Biochemist: The target is an endoribonuclease, and what catches my eye is a loop phenylalanine followed by two prolines.

Target sequence: MPTNITQNTTTDSFPPAGHYSHSVTAGGFVFISGQLPVTTNGERKADASFEEQTRLALQNVDACLAGAGVSRQHLVSVRVYVTDINQWPTFNRIYGEWIGDSRPARAVAGVAELHYGFAVEIEAIALAQQV

Starting minibinder, 77 residues: SLVDEFEKKYKKFELTKEDKKKITNQFQFFAEDNSDLDKEDYDKEGEAQSKQYAKYMKLKYEKRLAKKGKKKGKKNQ

Computed backbone of the complex, before any changes:
Amino acid sequence: MPTNITQNTTTDSFPPAGHYSHSVTAGGFVFISGQLPVTTNGERKADASFEEQTRLALQNVDACLAGAGVSRQHLVSVRVYVTDINQWPTFNRIYGEWIGDSRPARAVAGVAELHYGFAVEIEAIALAQQV
Amino acid sequence: SLVDEFEKKYKKFELTKEDKKKITNQFQFFAEDNSDLDKEDYDKEGEAQSKQYAKYMKLKYEKRLAKKGKKKGKKNQ
């Protein structure tokens, strides 16, 4: 069985600004790079409310999933980093609307800081789909 | 600047006003994240970043052509 690493790019999100890809497909899985609340044009919404930042980060996860040929229903793991853990109930409500009936593995952790002053970052892993 | 060089080199992708805004913001992220590099390393990383961004703009352009069903996009004056 060939071992391949595919670096995926989507035009529906802000392009990677460093040594990383939107996502990477390998070993039957899609690894989604941590998504920050950045608009498709690169606007940093760090001053927006936690709710707005969360919805934008999740939207960016959606774009990366689509760029890898998968969707939310293929998620197996979601890891969420927040700078204020007291925002957990707000995150959970928004996430619940977004994830629907799927129940991927999940971690939500408080961190000291996120790059550019963001309130939330979300990384994920999905099951790759054969074509 | 890296932005100006990118726009000249990849003019064939028919960069839109939105694309140019993305390019500007992309290289602002790069400049901020690489402010500690000396000139030689900064230029080397800048070239690598430009190549990565060109792949993104190529995909965007090809998607735009496919959406229009092989017709050229309209020019706005």

How do they meet?

Structural biologist: All structures and binding outcomes here are computed predictions, not measurements. Your phenylalanine is target F14, which lies against N25, Q26 and F29 of the binder's second helix. That helix also reaches the target loop around N41, while the third helix follows the target from T9 to H19.

Biochemist: Each round alters the parent sequence, meaning the best design so far. What does binder Q52→R do?

Structural biologist: Predicted binding is about the same, so the parent sequence stays. Q52, on the third helix, hydrogen-bonds to the backbone of target P16 and G18. The arginine variant cannot be placed reliably, so its contacts are unknown.

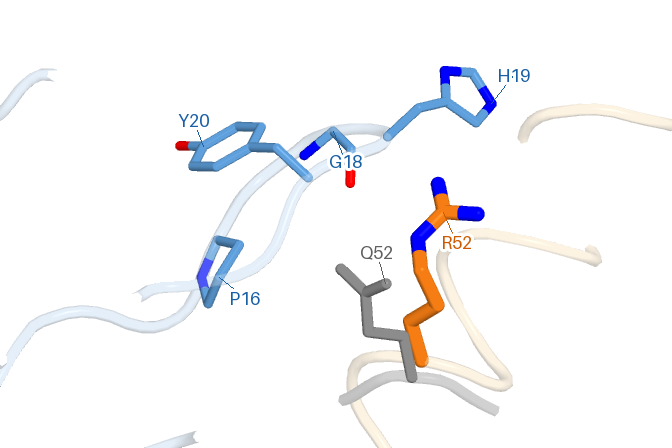
Binder Q52→R near target P16, G18, H19 and Y20, with the old side chain gray, the new one orange and target residues blue. Each close-up shows one of several predicted models, with close polar atoms joined by dashes; some don't hold up in repeat predictions, and the text doesn't count them.

Biochemist: And E18→D, on the binder's second helix?

Structural biologist: It makes no real difference to expected binding and is not kept. E18 only grazes target N41, so there may be little to lose, although this variant's placement is uncertain too.

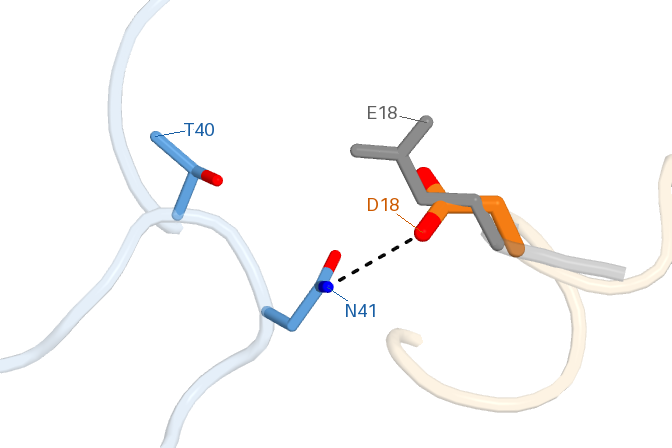
Binder E18→D beside target T40 and N41.

Biochemist: What about D33→T, farther along that helix?

Structural biologist: That is a poorer predicted binder, so D33 remains. The aspartate hydrogen-bonds to target Y116, and threonine's shorter reach may not preserve the bond. Without a dependable model of the new complex, that is only an inference.

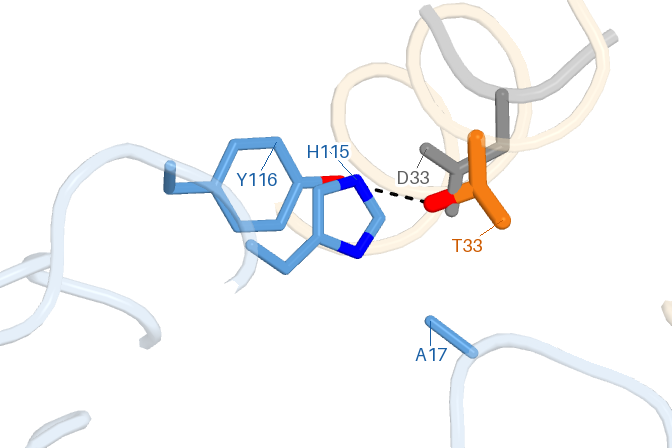
Binder D33→T with target A17, H115 and Y116.

Biochemist: And D33→I?

Structural biologist: It is also predicted to diminish binding and is dropped. The pose is again uncertain, but isoleucine's side chain cannot hydrogen-bond to target Y116. Both replacements also remove a charge and branch at the beta carbon, which helices tend to dislike.

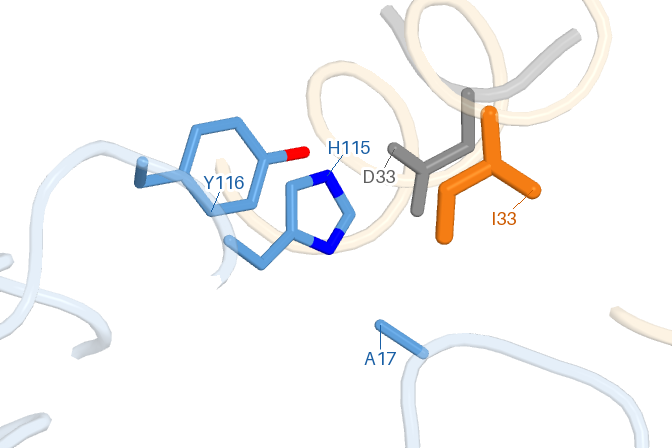
Binder D33→I with target A17, H115 and Y116.

Biochemist: How does Y53→L fare, on the third helix?

Structural biologist: This variant is expected to be a stronger binder and becomes the parent sequence. Both side chains rest against target P15, but the smaller leucine may fit the proline ring more comfortably. Elsewhere, binder K22 gains hydrogen bonds to target N41 and the backbone of T40.

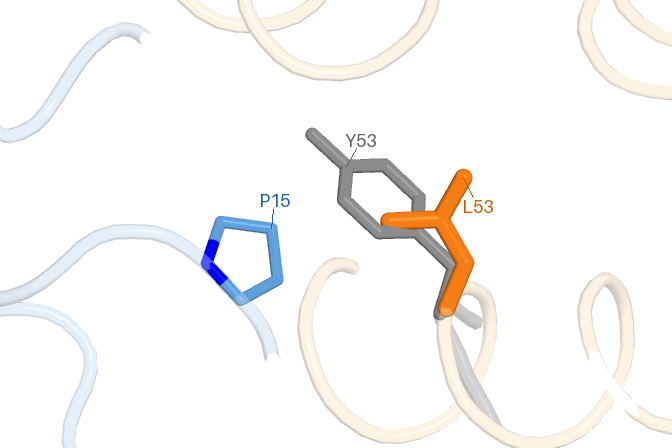
Binder Y53→L next to target P15.

Biochemist: What happens with Q26→Y, on the second helix?

Structural biologist: It is predicted to boost binding greatly and is carried forward with L53. Glutamine lies against target F14 and A17 and hydrogen-bonds to the P16 backbone. Tyrosine keeps all of that and adds packing against P15 and P16, probably because a broad ring suits this nonpolar stretch. Meanwhile, binder Q49 gives up its contacts with target P16 and A17 and settles against G18.

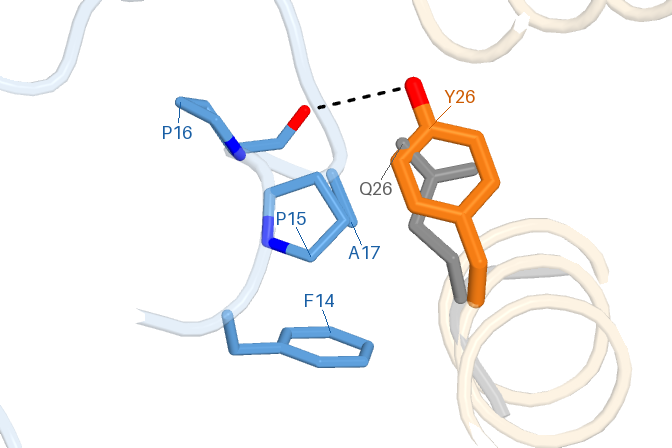
Binder Q26→Y with target F14, P15, P16 and A17.

Biochemist: Back at binder position 52, what about Q52→K?

Structural biologist: Expected binding holds level, and glutamine stays. Lysine retains the hydrogen bonds to the backbone of target P16 and G18 and adds one to that of Y20. An extra bond need not help, perhaps because water competes for the same groups.

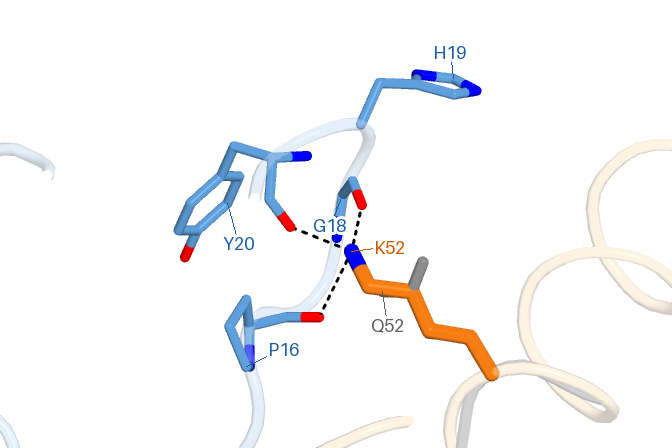
Binder Q52→K near target P16, G18, H19 and Y20.

Biochemist: And the substitution E18→N?

Structural biologist: It is neither a better nor a poorer predicted binder, so it is set aside. Glutamate now brushes target T40 and N41, and asparagine brushes only N41. The position seems too peripheral for its charge to matter.

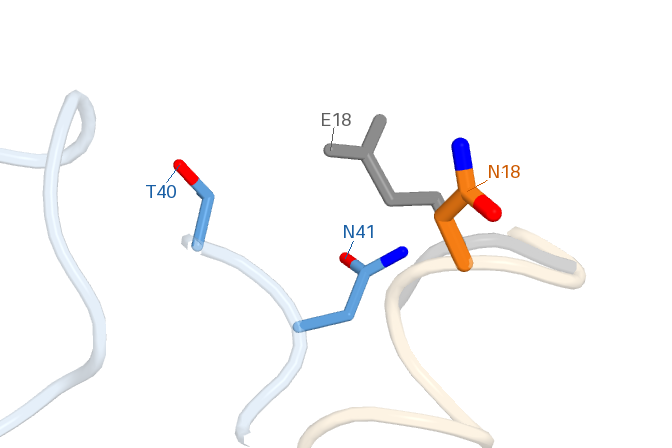
Binder E18→N beside target T40 and N41.

Biochemist: What does Y56→F do on the third helix?

Structural biologist: Predicted binding is essentially unchanged, and the parent sequence keeps tyrosine. Y56 sits against target T11 and P15 and hydrogen-bonds to the backbone of T11 and S13. Phenylalanine loses those bonds but keeps the packing and also touches T9, suggesting that the hydroxyl is dispensable.

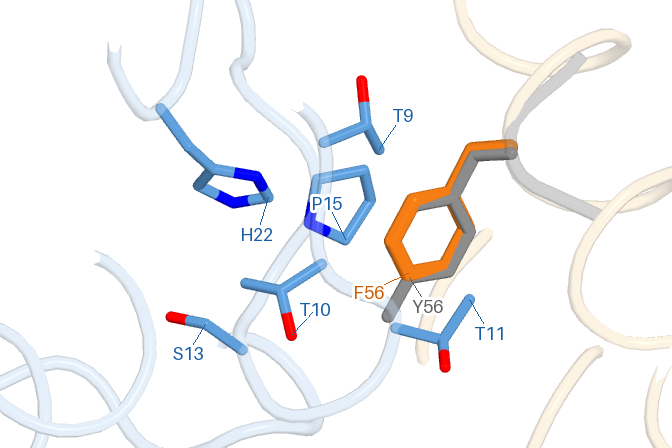
Binder Y56→F among target T9, T11, S13 and P15.

Biochemist: How about K22→I, on the second helix?

Structural biologist: That gives a better predicted binder, and I22 joins Y26 and L53 in the parent sequence. Lysine leans on target N41 and hydrogen-bonds to it and to the T40 backbone. Isoleucine forfeits the bonds, still touches N41, and reaches F14 and P15. Covering those nonpolar rings is apparently worth more than the polar contacts.

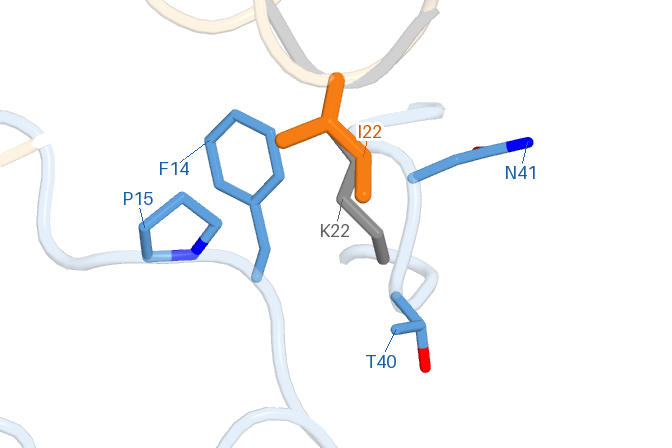
Binder K22→I with target F14, P15, T40 and N41.

Biochemist: What comes of L53→S?

Structural biologist: It is expected to be a much weaker binder, so leucine stays. Leucine meets target P15, whereas serine has no consistent partner. The binder shifts its pose, and its Y26 and Q49 lose their packing against target P16 and G18, respectively. I infer that nonpolar bulk here helps seat both helices.

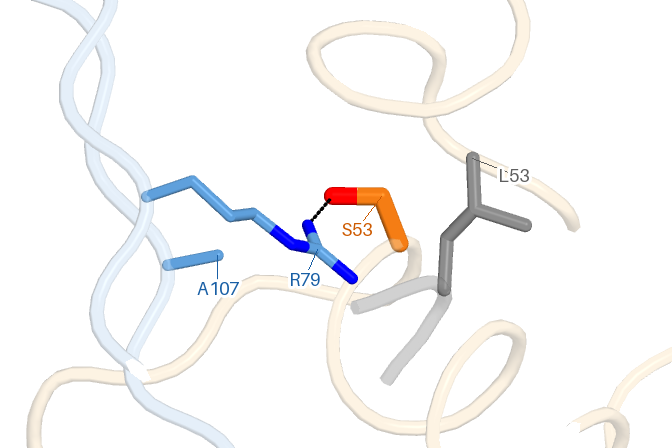
Binder L53→S, with the old binder laid onto the new pose and target R79 and A107 drawn.

Biochemist: And Q49→M, on the third helix?

Structural biologist: The binding prediction hardly moves, and the substitution is not adopted. Glutamine touches target G18 and hydrogen-bonds to its backbone. Methionine instead lies against G18 and H19, while binder D33 gains packing with target Y116. The added contact may offset the lost bond.

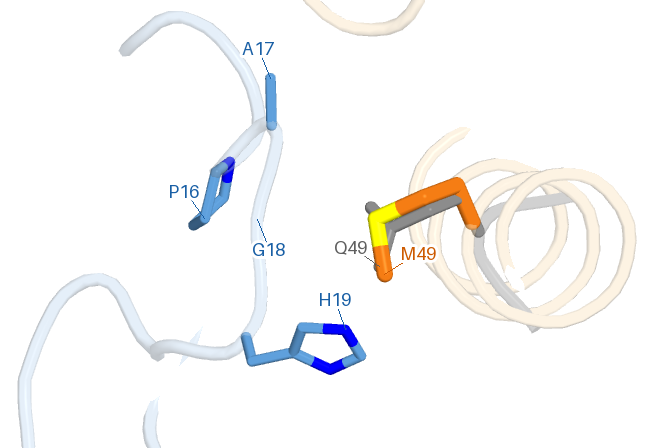
Binder Q49→M near target P16, A17, G18 and H19.

Biochemist: What does the round with Y56→L show?

Structural biologist: Leucine is predicted to diminish binding sharply, so Y56 is retained. It still touches target T11 and P15, without the backbone hydrogen bonds to T11 and S13. Phenylalanine lacks those bonds too and is tolerated, so the likelier cause is losing the flat aromatic ring.

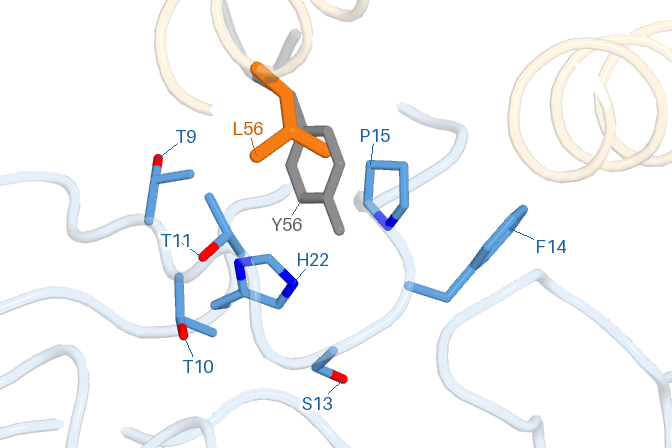
Binder Y56→L among target T11, S13, F14 and P15.

Biochemist: And K60→S, one helical turn along?

Structural biologist: It is a comparable predicted binder, which leaves the parent sequence alone. Lysine rests on target T11 and serine scarcely reaches it, while binder Y56 picks up contact with target H22. The long side chain appears to contribute little.

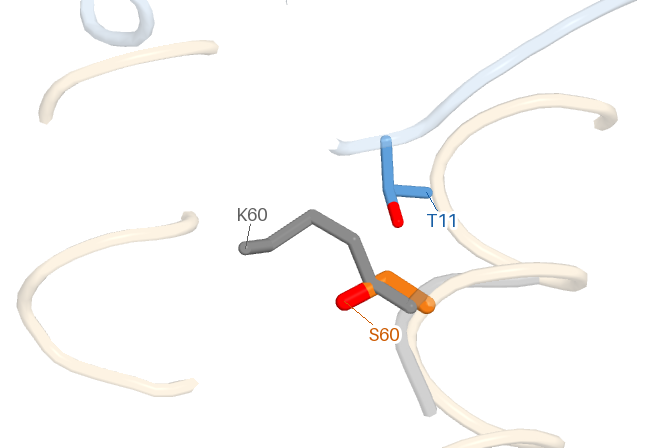
Binder K60→S beside target T11.

Biochemist: How does Y56→R turn out?

Structural biologist: A far weaker binder is expected, and it is discarded. No trustworthy pose emerges, so I cannot describe its contacts. A flexible, charged side chain is plausibly a poor replacement for a ring lying on target T11 and P15.

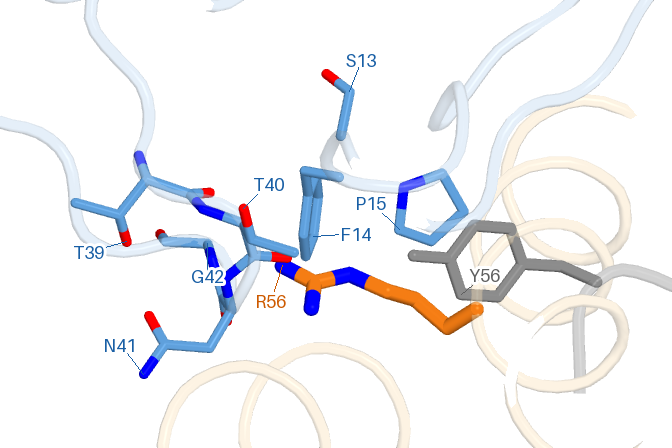
Binder Y56→R, with the variant laid onto the earlier design's pose and target residues including F14, P15, T40 and N41 drawn.

Biochemist: And the opposite charge, Y56→E?

Structural biologist: This too is a much poorer predicted binder and is not kept. Glutamate touches target P15 and hydrogen-bonds to T9, but loses tyrosine's contacts with T11 and S13. The effect spreads: binder Y26 stops packing against target P16, and binder Q52 loses its bonds to the target backbone. The ring may therefore help keep its neighbors aligned with the loop.

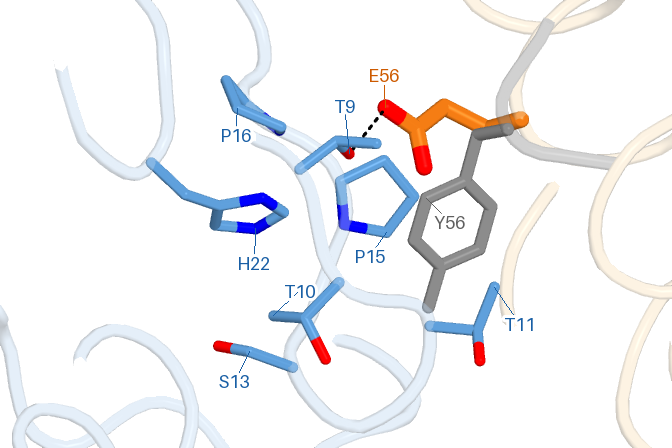
Binder Y56→E among target T9, T11, S13, P15 and P16.

Biochemist: What about Y26→F?

Structural biologist: Expected binding is similar, and tyrosine remains. Phenylalanine still covers target F14, P15 and A17, though it loses both the packing and the backbone hydrogen bond at P16. That points to the ring as the main advantage over glutamine.

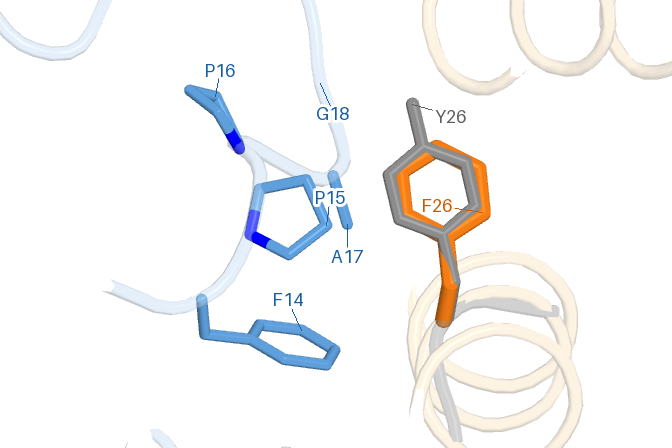
Binder Y26→F with target F14, P15, P16 and A17.

Biochemist: What is the result of Y56→T?

Structural biologist: Threonine is predicted to diminish binding, so the parent sequence stands. Of tyrosine's contacts it keeps only target P15, again consistent with a preference for an aromatic ring. The contacts do not explain why it costs less than leucine.

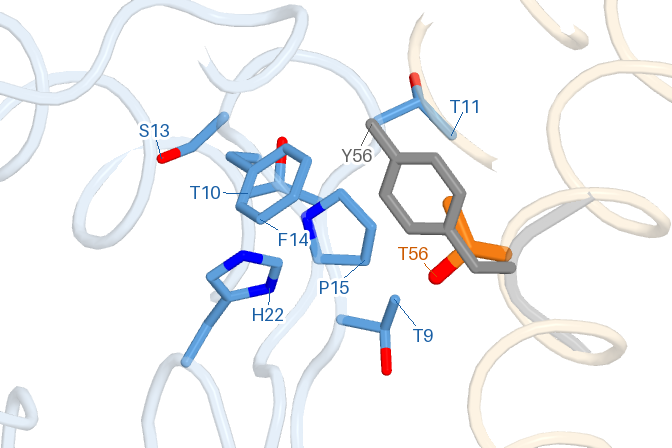
Binder Y56→T among target T11, S13, F14 and P15.

Biochemist: And Q52→S?

Structural biologist: No clear change in binding is predicted, and Q52 stays. Serine loses the bonds to the backbone of target P16 and G18 and finds no lasting contact, while binder Y26 loses its packing against target P16. With arginine and lysine also tolerated, position 52 looks permissive.

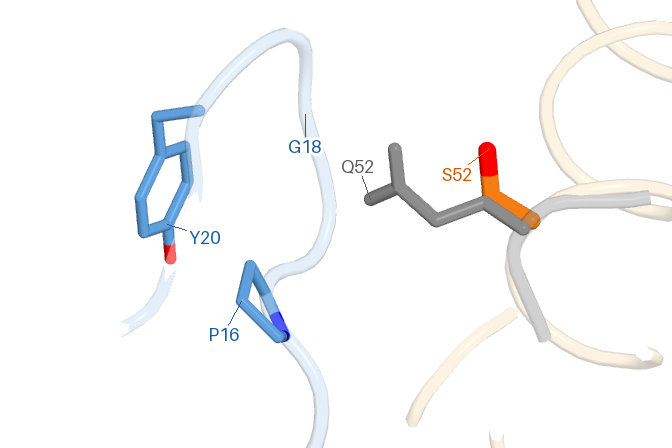
Binder Q52→S near target P16, G18 and Y20.

Biochemist: Which design ranks highest overall?

Structural biologist: The one carrying K22→I, Q26→Y and Y53→L. It is expected to be a much stronger binder than the starting design, and its interface is modelled with confidence.

Its sequence: SLVDEFEKKYKKFELTKEDKKIITNYFQFFAEDNSDLDKEDYDKEGEAQSKQLAKYMKLKYEKRLAKKGKKKGKKNQ

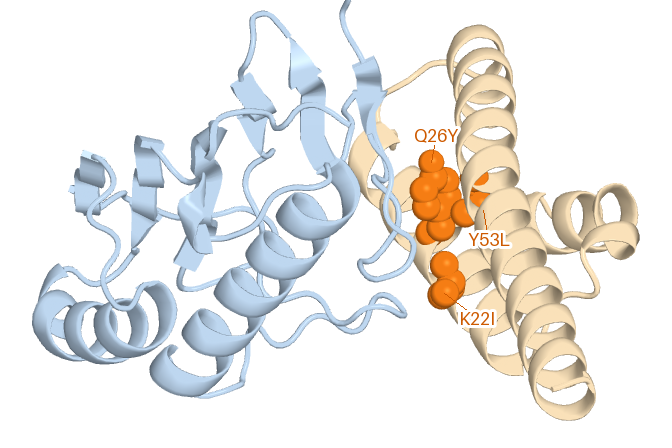
The whole final complex, with the target pale blue, the binder pale orange and the substituted side chains I22, Y26 and L53 as orange spheres.

Biochemist: So what does this target want from a binder?

Structural biologist: The predictions favor nonpolar cover for the target loop around F14 and P15. On the binder, that means aromatic rings at 26 and 56, where tyrosine and phenylalanine both serve, and aliphatic side chains at 22 and 53, here isoleucine and leucine. They also favor keeping aspartate at 33, opposite target Y116. Binder F29 nestles among target F14, A17, V38, R44 and Y116, and binder E32 forms a salt bridge with target R44, but no round tests either.

Binder positions 18, 49, 52 and 60 tolerate the substitutions tried, without predicted gain. The changes to avoid, by these predictions, are a nonaromatic residue at 56, serine at 53, and threonine or isoleucine at 33. Along the target's proline pair, a well-fitted nonpolar side chain appears to count for more than an extra hydrogen bond.